Scientist: The target is the Arf-GAP domain of human Arf-GAP with coiled-coil, ANK repeat and PH domain-containing protein 2: ESALQRVQCIPGNASCCDCGLADPRWASINLGITLCIECSGIHRSLGVHFSKVRSLTLDTWEPELLKLMCELGNDVINRVYEANVEKMGIKKPQPGQRQEKEAYIRAKYVERKFVDKYSISL

The starting binder is a 123-residue nanobody: EVQLLESGGGEVQPGGSLRLSCAASGFTLKYQIMSWYRQAPGKQREWVSTIILEYIIFYAESVKGRFTISRDNAKNTLYLQMSSLRAEDTAVYYCAKTSSPPFSLERPEGDYWGQGTLVTVKP

A model of the two together, with the target as the first chain:
């Protein structure tokens, strides 16, 4: 079974973690999420300390990392990184809204603006 | 063959510091969901802290700001740096590996456990 098939079947992973575009074929291996190609490019611009992008179709995967990707997933990770999005009235960007996606992704992962204050320690 | 071996426990005065270690063997710690738990005499096991991947770290409210979880992937070792210790921190501390994220603080999720290391904070 391919890495793509295994990872996409996890709840939440059939859509991009950040914009909801169907059939994401990229991943961030230090965040445990799946991403569409445009969001993956934005993640690359954040730097490897924030997001390490890998292809689900073109790269090889260590078995232990693949297991962990299957234990995490977009739904799990967004409980941390999008914990306060609804409370703050923040609208998640849609596919195709590149500028909005870039601002959202930086706010989400670099500035951690939407994180519950008790969930992540720096 | 999976083993978790805690160390670093001992007696300390209130306000003191200790660093607990958990040496892992039989698996690569880097790719695991790793947690510290503690159990005081006569009480239920209590979640303390969790680290997932490089970046996702959780703390129980009672220890936030005083305890720091970390790991050294080269040594395959998990750490808990404890400072500003209080009498209520007295417990046996356990290192745990789980296959699921700890999103319910009411349900401890340990698949593999160490044997524990005792921390005593003197009155």

How does it sit on the target?

Colleague: It has no reliable predicted placement. All structures and outcomes here come from computational predictions judged at the interface, not from measurements. Numbering runs sequentially along each chain rather than following an antibody scheme.

Scientist: What does E54W+Y55M+S99R do?

Colleague: Predicted affinity is about unchanged. CDR2 trades an acid and a tyrosine for hydrophobic side chains and CDR3 gains a positive charge, but the nanobody still finds no definite position. The start remains our template, the design each mutant is built on and compared with.

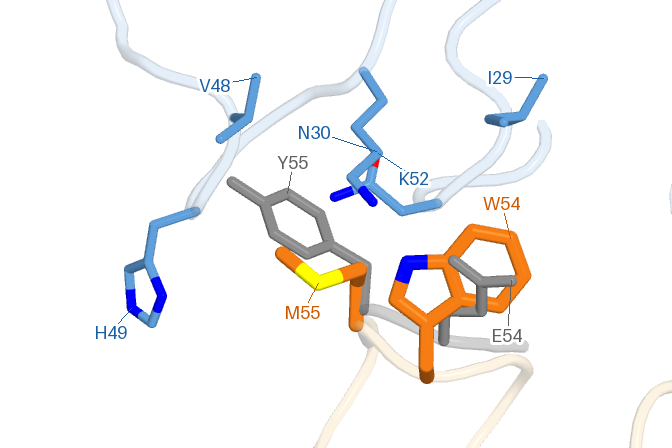
E54W and Y55M near target Asn30, His49 and Lys52, with the old binder overlaid on the new pose, old side chains gray, new ones orange and target residues blue. These views use one predicted model apiece and draw its polar contacts as dashes; the text goes by what most predictions agree on, which may be fewer bonds.

Scientist: And Q32N+S99R?

Colleague: Predicted affinity rises, and this becomes the template. The nanobody now adopts a defined pose, although neither the shorter amide of Asn32 in CDR1 nor Arg99 in CDR3 touches the target consistently. Their contacts don't explain the gain, and neither mutation can be credited alone.

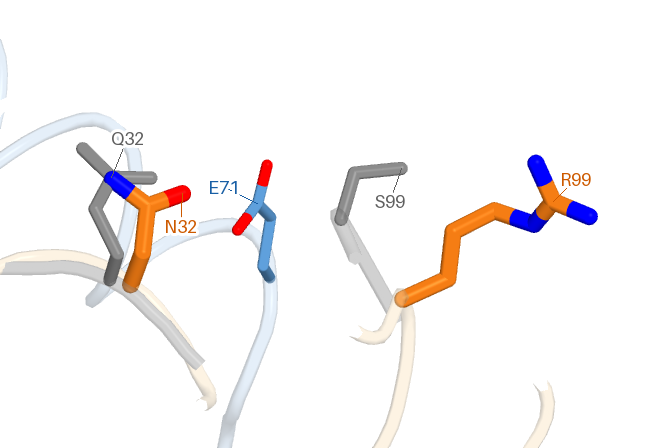
Q32N and S99R, with target Glu71.

Scientist: What about T28S+F58L+F103R, one in each CDR?

Colleague: The predicted effect is neutral, so the template stays. Ser28 grazes target Glu64 as threonine does, while Leu58 keeps target Val80 and adds Tyr118. Arg103 gives up phenylalanine's packing against target Val76 and Arg79, and puts a like charge near the latter. The pose shifts, and new contacts, including a hydrogen bond from binder Tyr31 to target Glu62, may compensate.

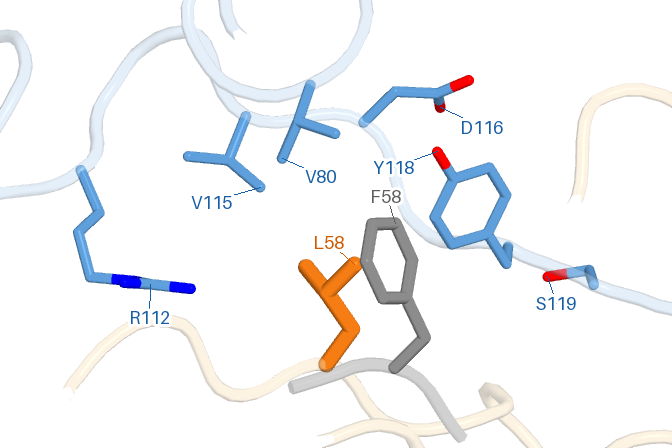
F58L among target Val80, Tyr118 and Ser119.

Scientist: How does Y31N+L53S fare?

Colleague: It is predicted to bind far worse. In the template, Tyr31 of CDR1 lies against target Glu64 and Leu65, and Leu53 of CDR2 against target Asn30, Leu31 and Leu68. Small polar replacements probably cannot cover those surfaces, and the mutant has no dependable pose.

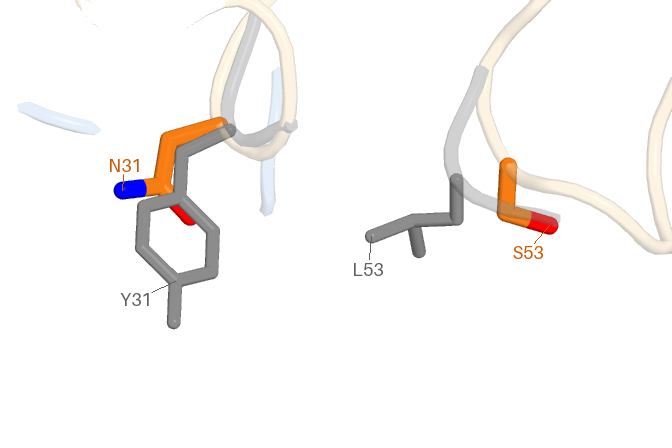
Y31N and L53S, with the old binder overlaid on the new pose and no target residue near enough to draw.

Scientist: What happens with I56F+P101W?

Colleague: Predicted affinity holds level, and the template is unchanged. In CDR2, Phe56 extends from target Ile77 to Leu31, Tyr81 and Ile120. In CDR3, Trp101 extends from target Val76 to Leu72, Ile77 and Val80. But the binder moves, its Phe58 losing target Val80 and its Phe103 losing target Val76, so the larger rings seem to trade one patch of packing for another.

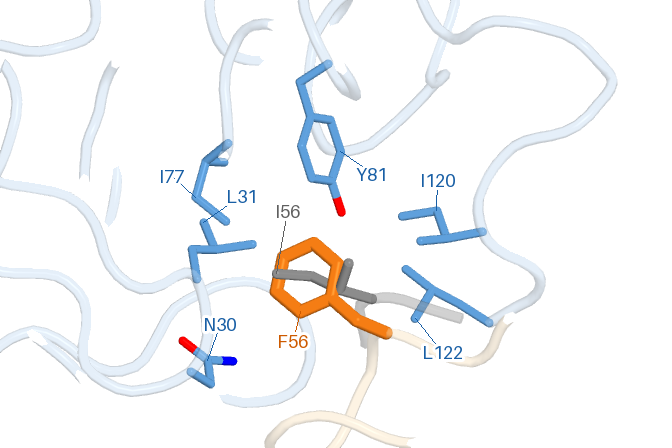
I56F beside target Leu31, Ile77, Tyr81 and Ile120.

Scientist: And I33N+F58Y?

Colleague: Predicted affinity falls sharply, with no clear placement left. The template's Ile33, in CDR1, rests on target Leu68, and its Phe58 on target Val80. Both mutations bring polar groups to hydrophobic contacts, where burial is plausibly costly, though their shares can't be separated.

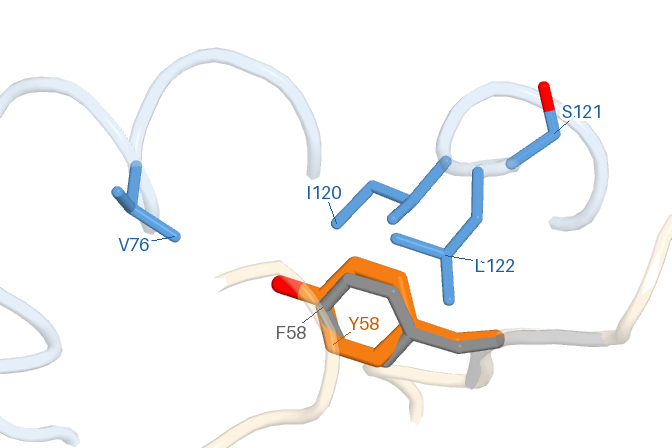
F58Y near target Val76, Ile120 and Ser121, with the old binder overlaid on the new pose.

Scientist: What does L53V+F103Y give?

Colleague: This is expected to be a weaker binder, and its pose becomes uncertain. Valine has less reach than binder Leu53 toward target Asn30, Leu31 and Leu68. Tyr103 adds a hydroxyl to the ring that meets target Val76 and Arg79. Either could be responsible.

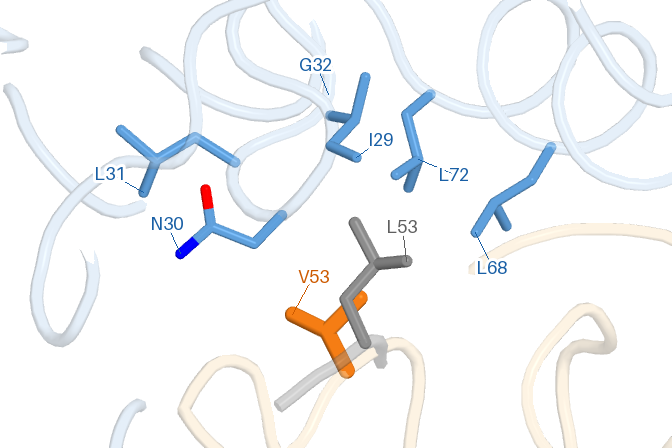
L53V near target Asn30, Leu31, Leu68 and Leu72.

Scientist: How about Y55A+F103R?

Colleague: The modelled interface improves, and both mutations are carried forward. Tyr55 in CDR2 only skims target His49, Tyr81 and Arg112, and alanine retains a light touch on Arg112. Arg103 leaves target Val76 and Arg79 without finding a steady partner, while binder Pro101 gains target Glu71. Shedding a poorly used ring may help the loops settle, but that change isn't isolated.

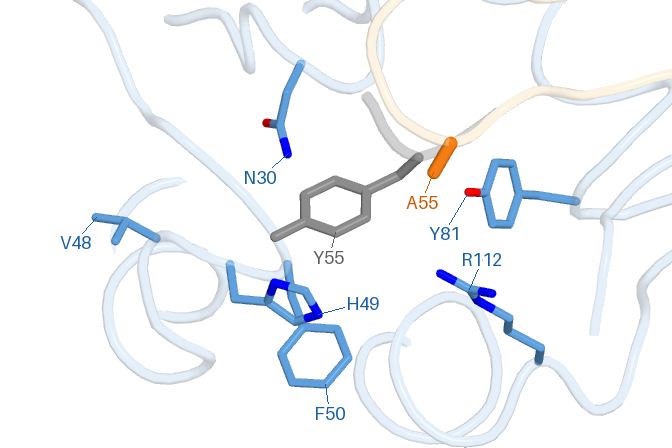
Y55A near target His49, Tyr81 and Arg112.

Scientist: What is the effect of Y31W+A55W?

Colleague: The predicted effect is negative. Trp31 still covers target Glu64 and Leu65 but loses tyrosine's packing and hydrogen bond with Glu62. Trp55 fills in against target Leu31, Tyr81 and Arg112. The pose moves, however, bringing binder Lys97 near target Lys67 and taking binder Pro101 off target Glu71. Those costs may outweigh the added packing.

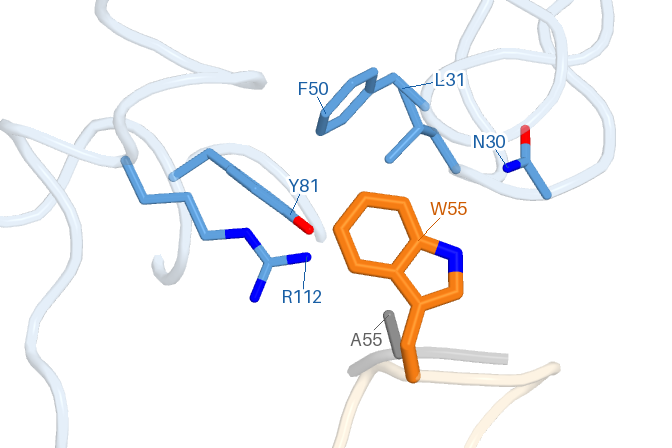
A55W beside target Leu31, Tyr81 and Arg112.

Scientist: And Y31K+F58S?

Colleague: The modelled interface deteriorates badly, leaving no trustworthy pose. The template's Tyr31 hydrogen-bonds to target Glu62 and lies across Glu64 and Leu65, while its Phe58 meets target Val80 and Ser119. A flexible lysine and a small serine presumably cannot replace those broad aromatic faces.

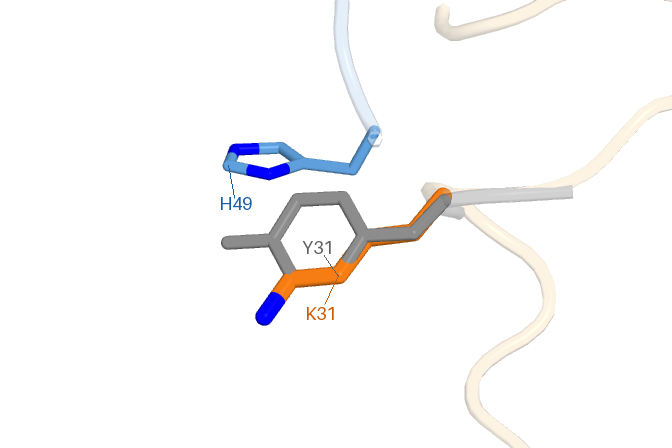
Y31K with target His49, the old binder overlaid on the new pose.

Scientist: What comes of T28N+P101N?

Colleague: It is predicted to bind about as well, so the template stands. Asn28 loses threonine's hydrogen bond to target Glu64, and Asn101 loses proline's contact with target Glu71. In the shifted pose, a backbone hydrogen bond between binder Ala55 and target Ser121, and packing of binder Ile56 against target Val80, may make up the difference.

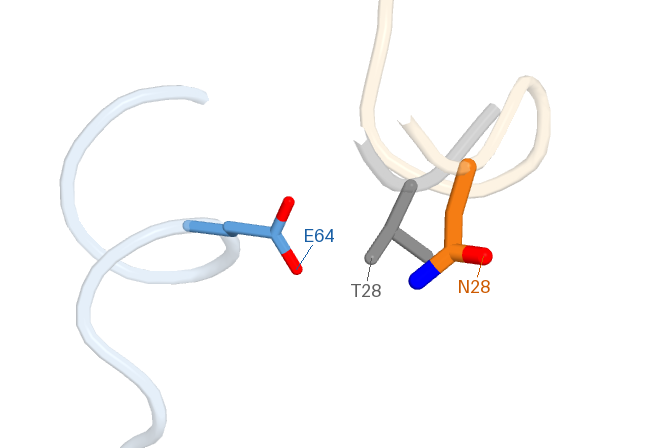
T28N next to target Glu64.

Scientist: What about E54D+I57L, both in CDR2?

Colleague: Predicted affinity stays much the same, and the pair isn't adopted. The shorter Asp54 preserves the salt bridge to target Lys52. Position 57 remains marginal, brushing target Arg112 instead of Ser119, Ile120 and Ser121. As the pose shifts, binder Tyr59 gains a backbone hydrogen bond to target Lys117, while binder Ile52 loses target Leu72.

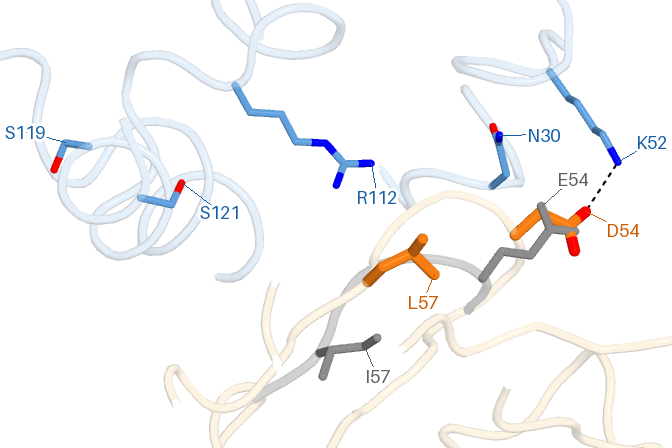
E54D and I57L with target Lys52, Arg112, Ser119 and Ser121.

Scientist: How does L53I+E54N+F58N do?

Colleague: It is expected to be a much weaker binder, with no settled placement. Ile53 branches differently from the leucine lying against target Asn30, Leu31 and Leu68. Asn54 removes the charge that pairs with target Lys52, and Asn58 removes the ring on target Val80 and Ser119. Any of these could contribute.

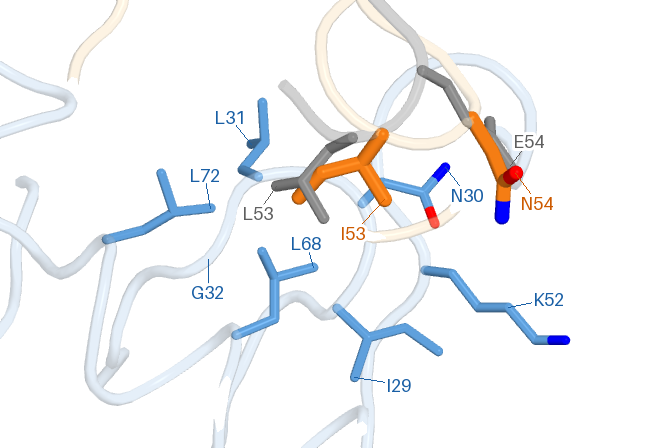
L53I and E54N near target Leu31, Lys52 and Leu68.

Scientist: And E54D+I57L+S100L?

Colleague: This mutant is predicted to bind better and becomes the template. Since E54D+I57L alone is neutral, S100L in CDR3 makes the difference in this background. Yet Leu100 only brushes target Glu71, as serine does, and Leu72, so its effect may be indirect. Leu57 now rests on target Ser121, and binder Asn32 hydrogen-bonds to target Glu64. The gain comes despite losing the salt bridge to target Lys52 and bringing binder Lys97 near target Lys67.

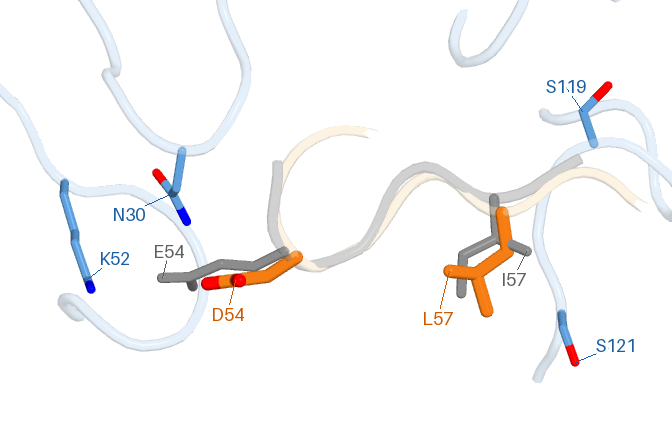
E54D and I57L with target Asn30, Lys52, Ser119 and Ser121.

Scientist: What does L100Y+R103D+L105Y do in CDR3?

Colleague: Predicted affinity falls. In this template, Arg103 lies against target Pro11 and makes a backbone hydrogen bond with Arg79, while binder Leu105 covers target Val76 and Arg79. Asp103 forms a salt bridge with that arginine, but neither new tyrosine holds a contact. The binder also moves, and its Thr28 loses hydrogen bonding to target Glu64. The charge pair apparently cannot repay these losses.

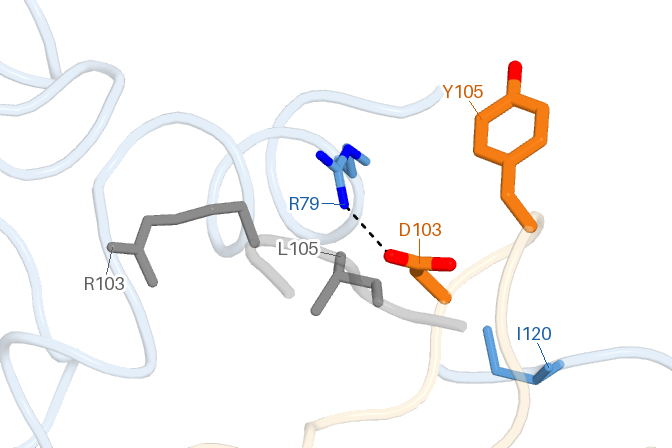
R103D and L105Y with target Arg79 and Ile120, the old binder overlaid on the new pose.

Scientist: How about L53Y+L100N?

Colleague: The predicted effect is strongly negative, and the placement becomes unreliable. Binder Leu53 nestles among target Asn30, Leu31, Leu68 and Leu72, where tyrosine may be too bulky. Asn100 also replaces the helpful leucine near target Glu71 and Leu72, so the blame may be shared.

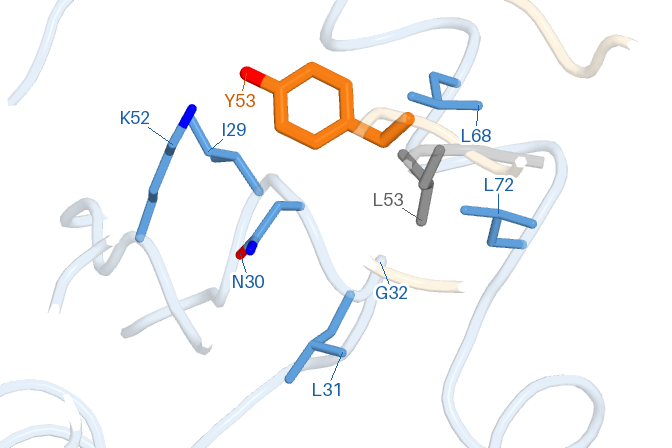
L53Y among target Asn30, Leu31, Leu68 and Leu72.

Scientist: And P108I+G110A?

Colleague: It is predicted to bind worse. Neither original CDR3 residue contacts the target steadily. Ile108 reaches target Leu122 and Ala110 stays unengaged, but the pose changes, and binder Thr28 and Asn32 lose their hydrogen bonds to target Glu64. Proline and glycine may matter here by shaping the loop.

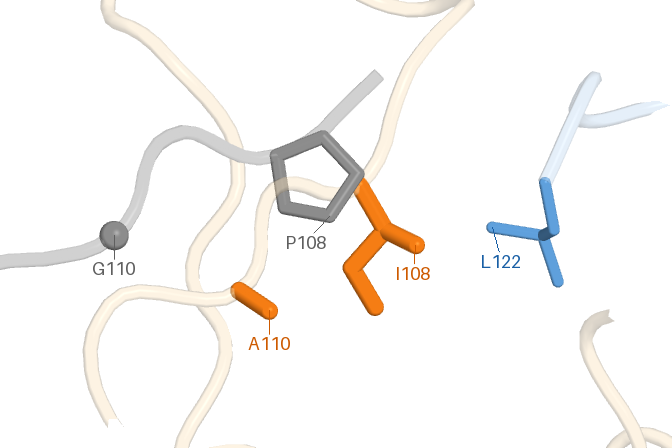
P108I and G110A, with target Leu122.

Scientist: Which design is best overall?

Colleague: The one carrying Q32N+E54D+Y55A+I57L+S99R+S100L+F103R. It is predicted to bind far better than the start, with moderate confidence in its interface.

Its sequence is: EVQLLESGGGEVQPGGSLRLSCAASGFTLKYNIMSWYRQAPGKQREWVSTIILDAILFYAESVKGRFTISRDNAKNTLYLQMSSLRAEDTAVYYCAKTRLPPRSLERPEGDYWGQGTLVTVKP

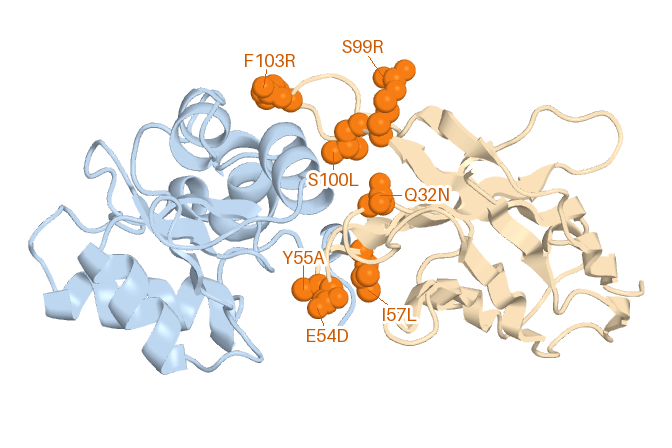
The whole final complex, target pale blue and binder pale orange, with side chains that differ from the start as orange spheres.

Scientist: So what does this target want from a binder?

Colleague: The predictions favor a hydrophobic center with a hydrogen-bonding edge. Binder Ile33, Ile52 and Leu53 cover the patch around target Leu31, Leu68 and Leu72. Binder Ile56, Phe58 and Leu105 meet target Tyr81, Val80 and Val76 respectively, with binder Arg103 reaching target Pro11 and Arg79. At the edge, binder Tyr31 lies over target Glu62, Glu64 and Leu65, while the small polar Thr28 and Asn32 of CDR1 hydrogen-bond to Glu64.

They favor keeping leucine at binder positions 53 and 100, tyrosine at 31, a nonpolar residue such as phenylalanine or leucine at 58, and probably a small one at 55. They disfavor polar replacements in the hydrophobic center and replacing binder Pro108 and Gly110 together. Most of these preferences are inferred from combined mutations. Extra bulk or a new salt bridge brings no predicted gain in the mutants where the binder shifts and gives up contacts elsewhere.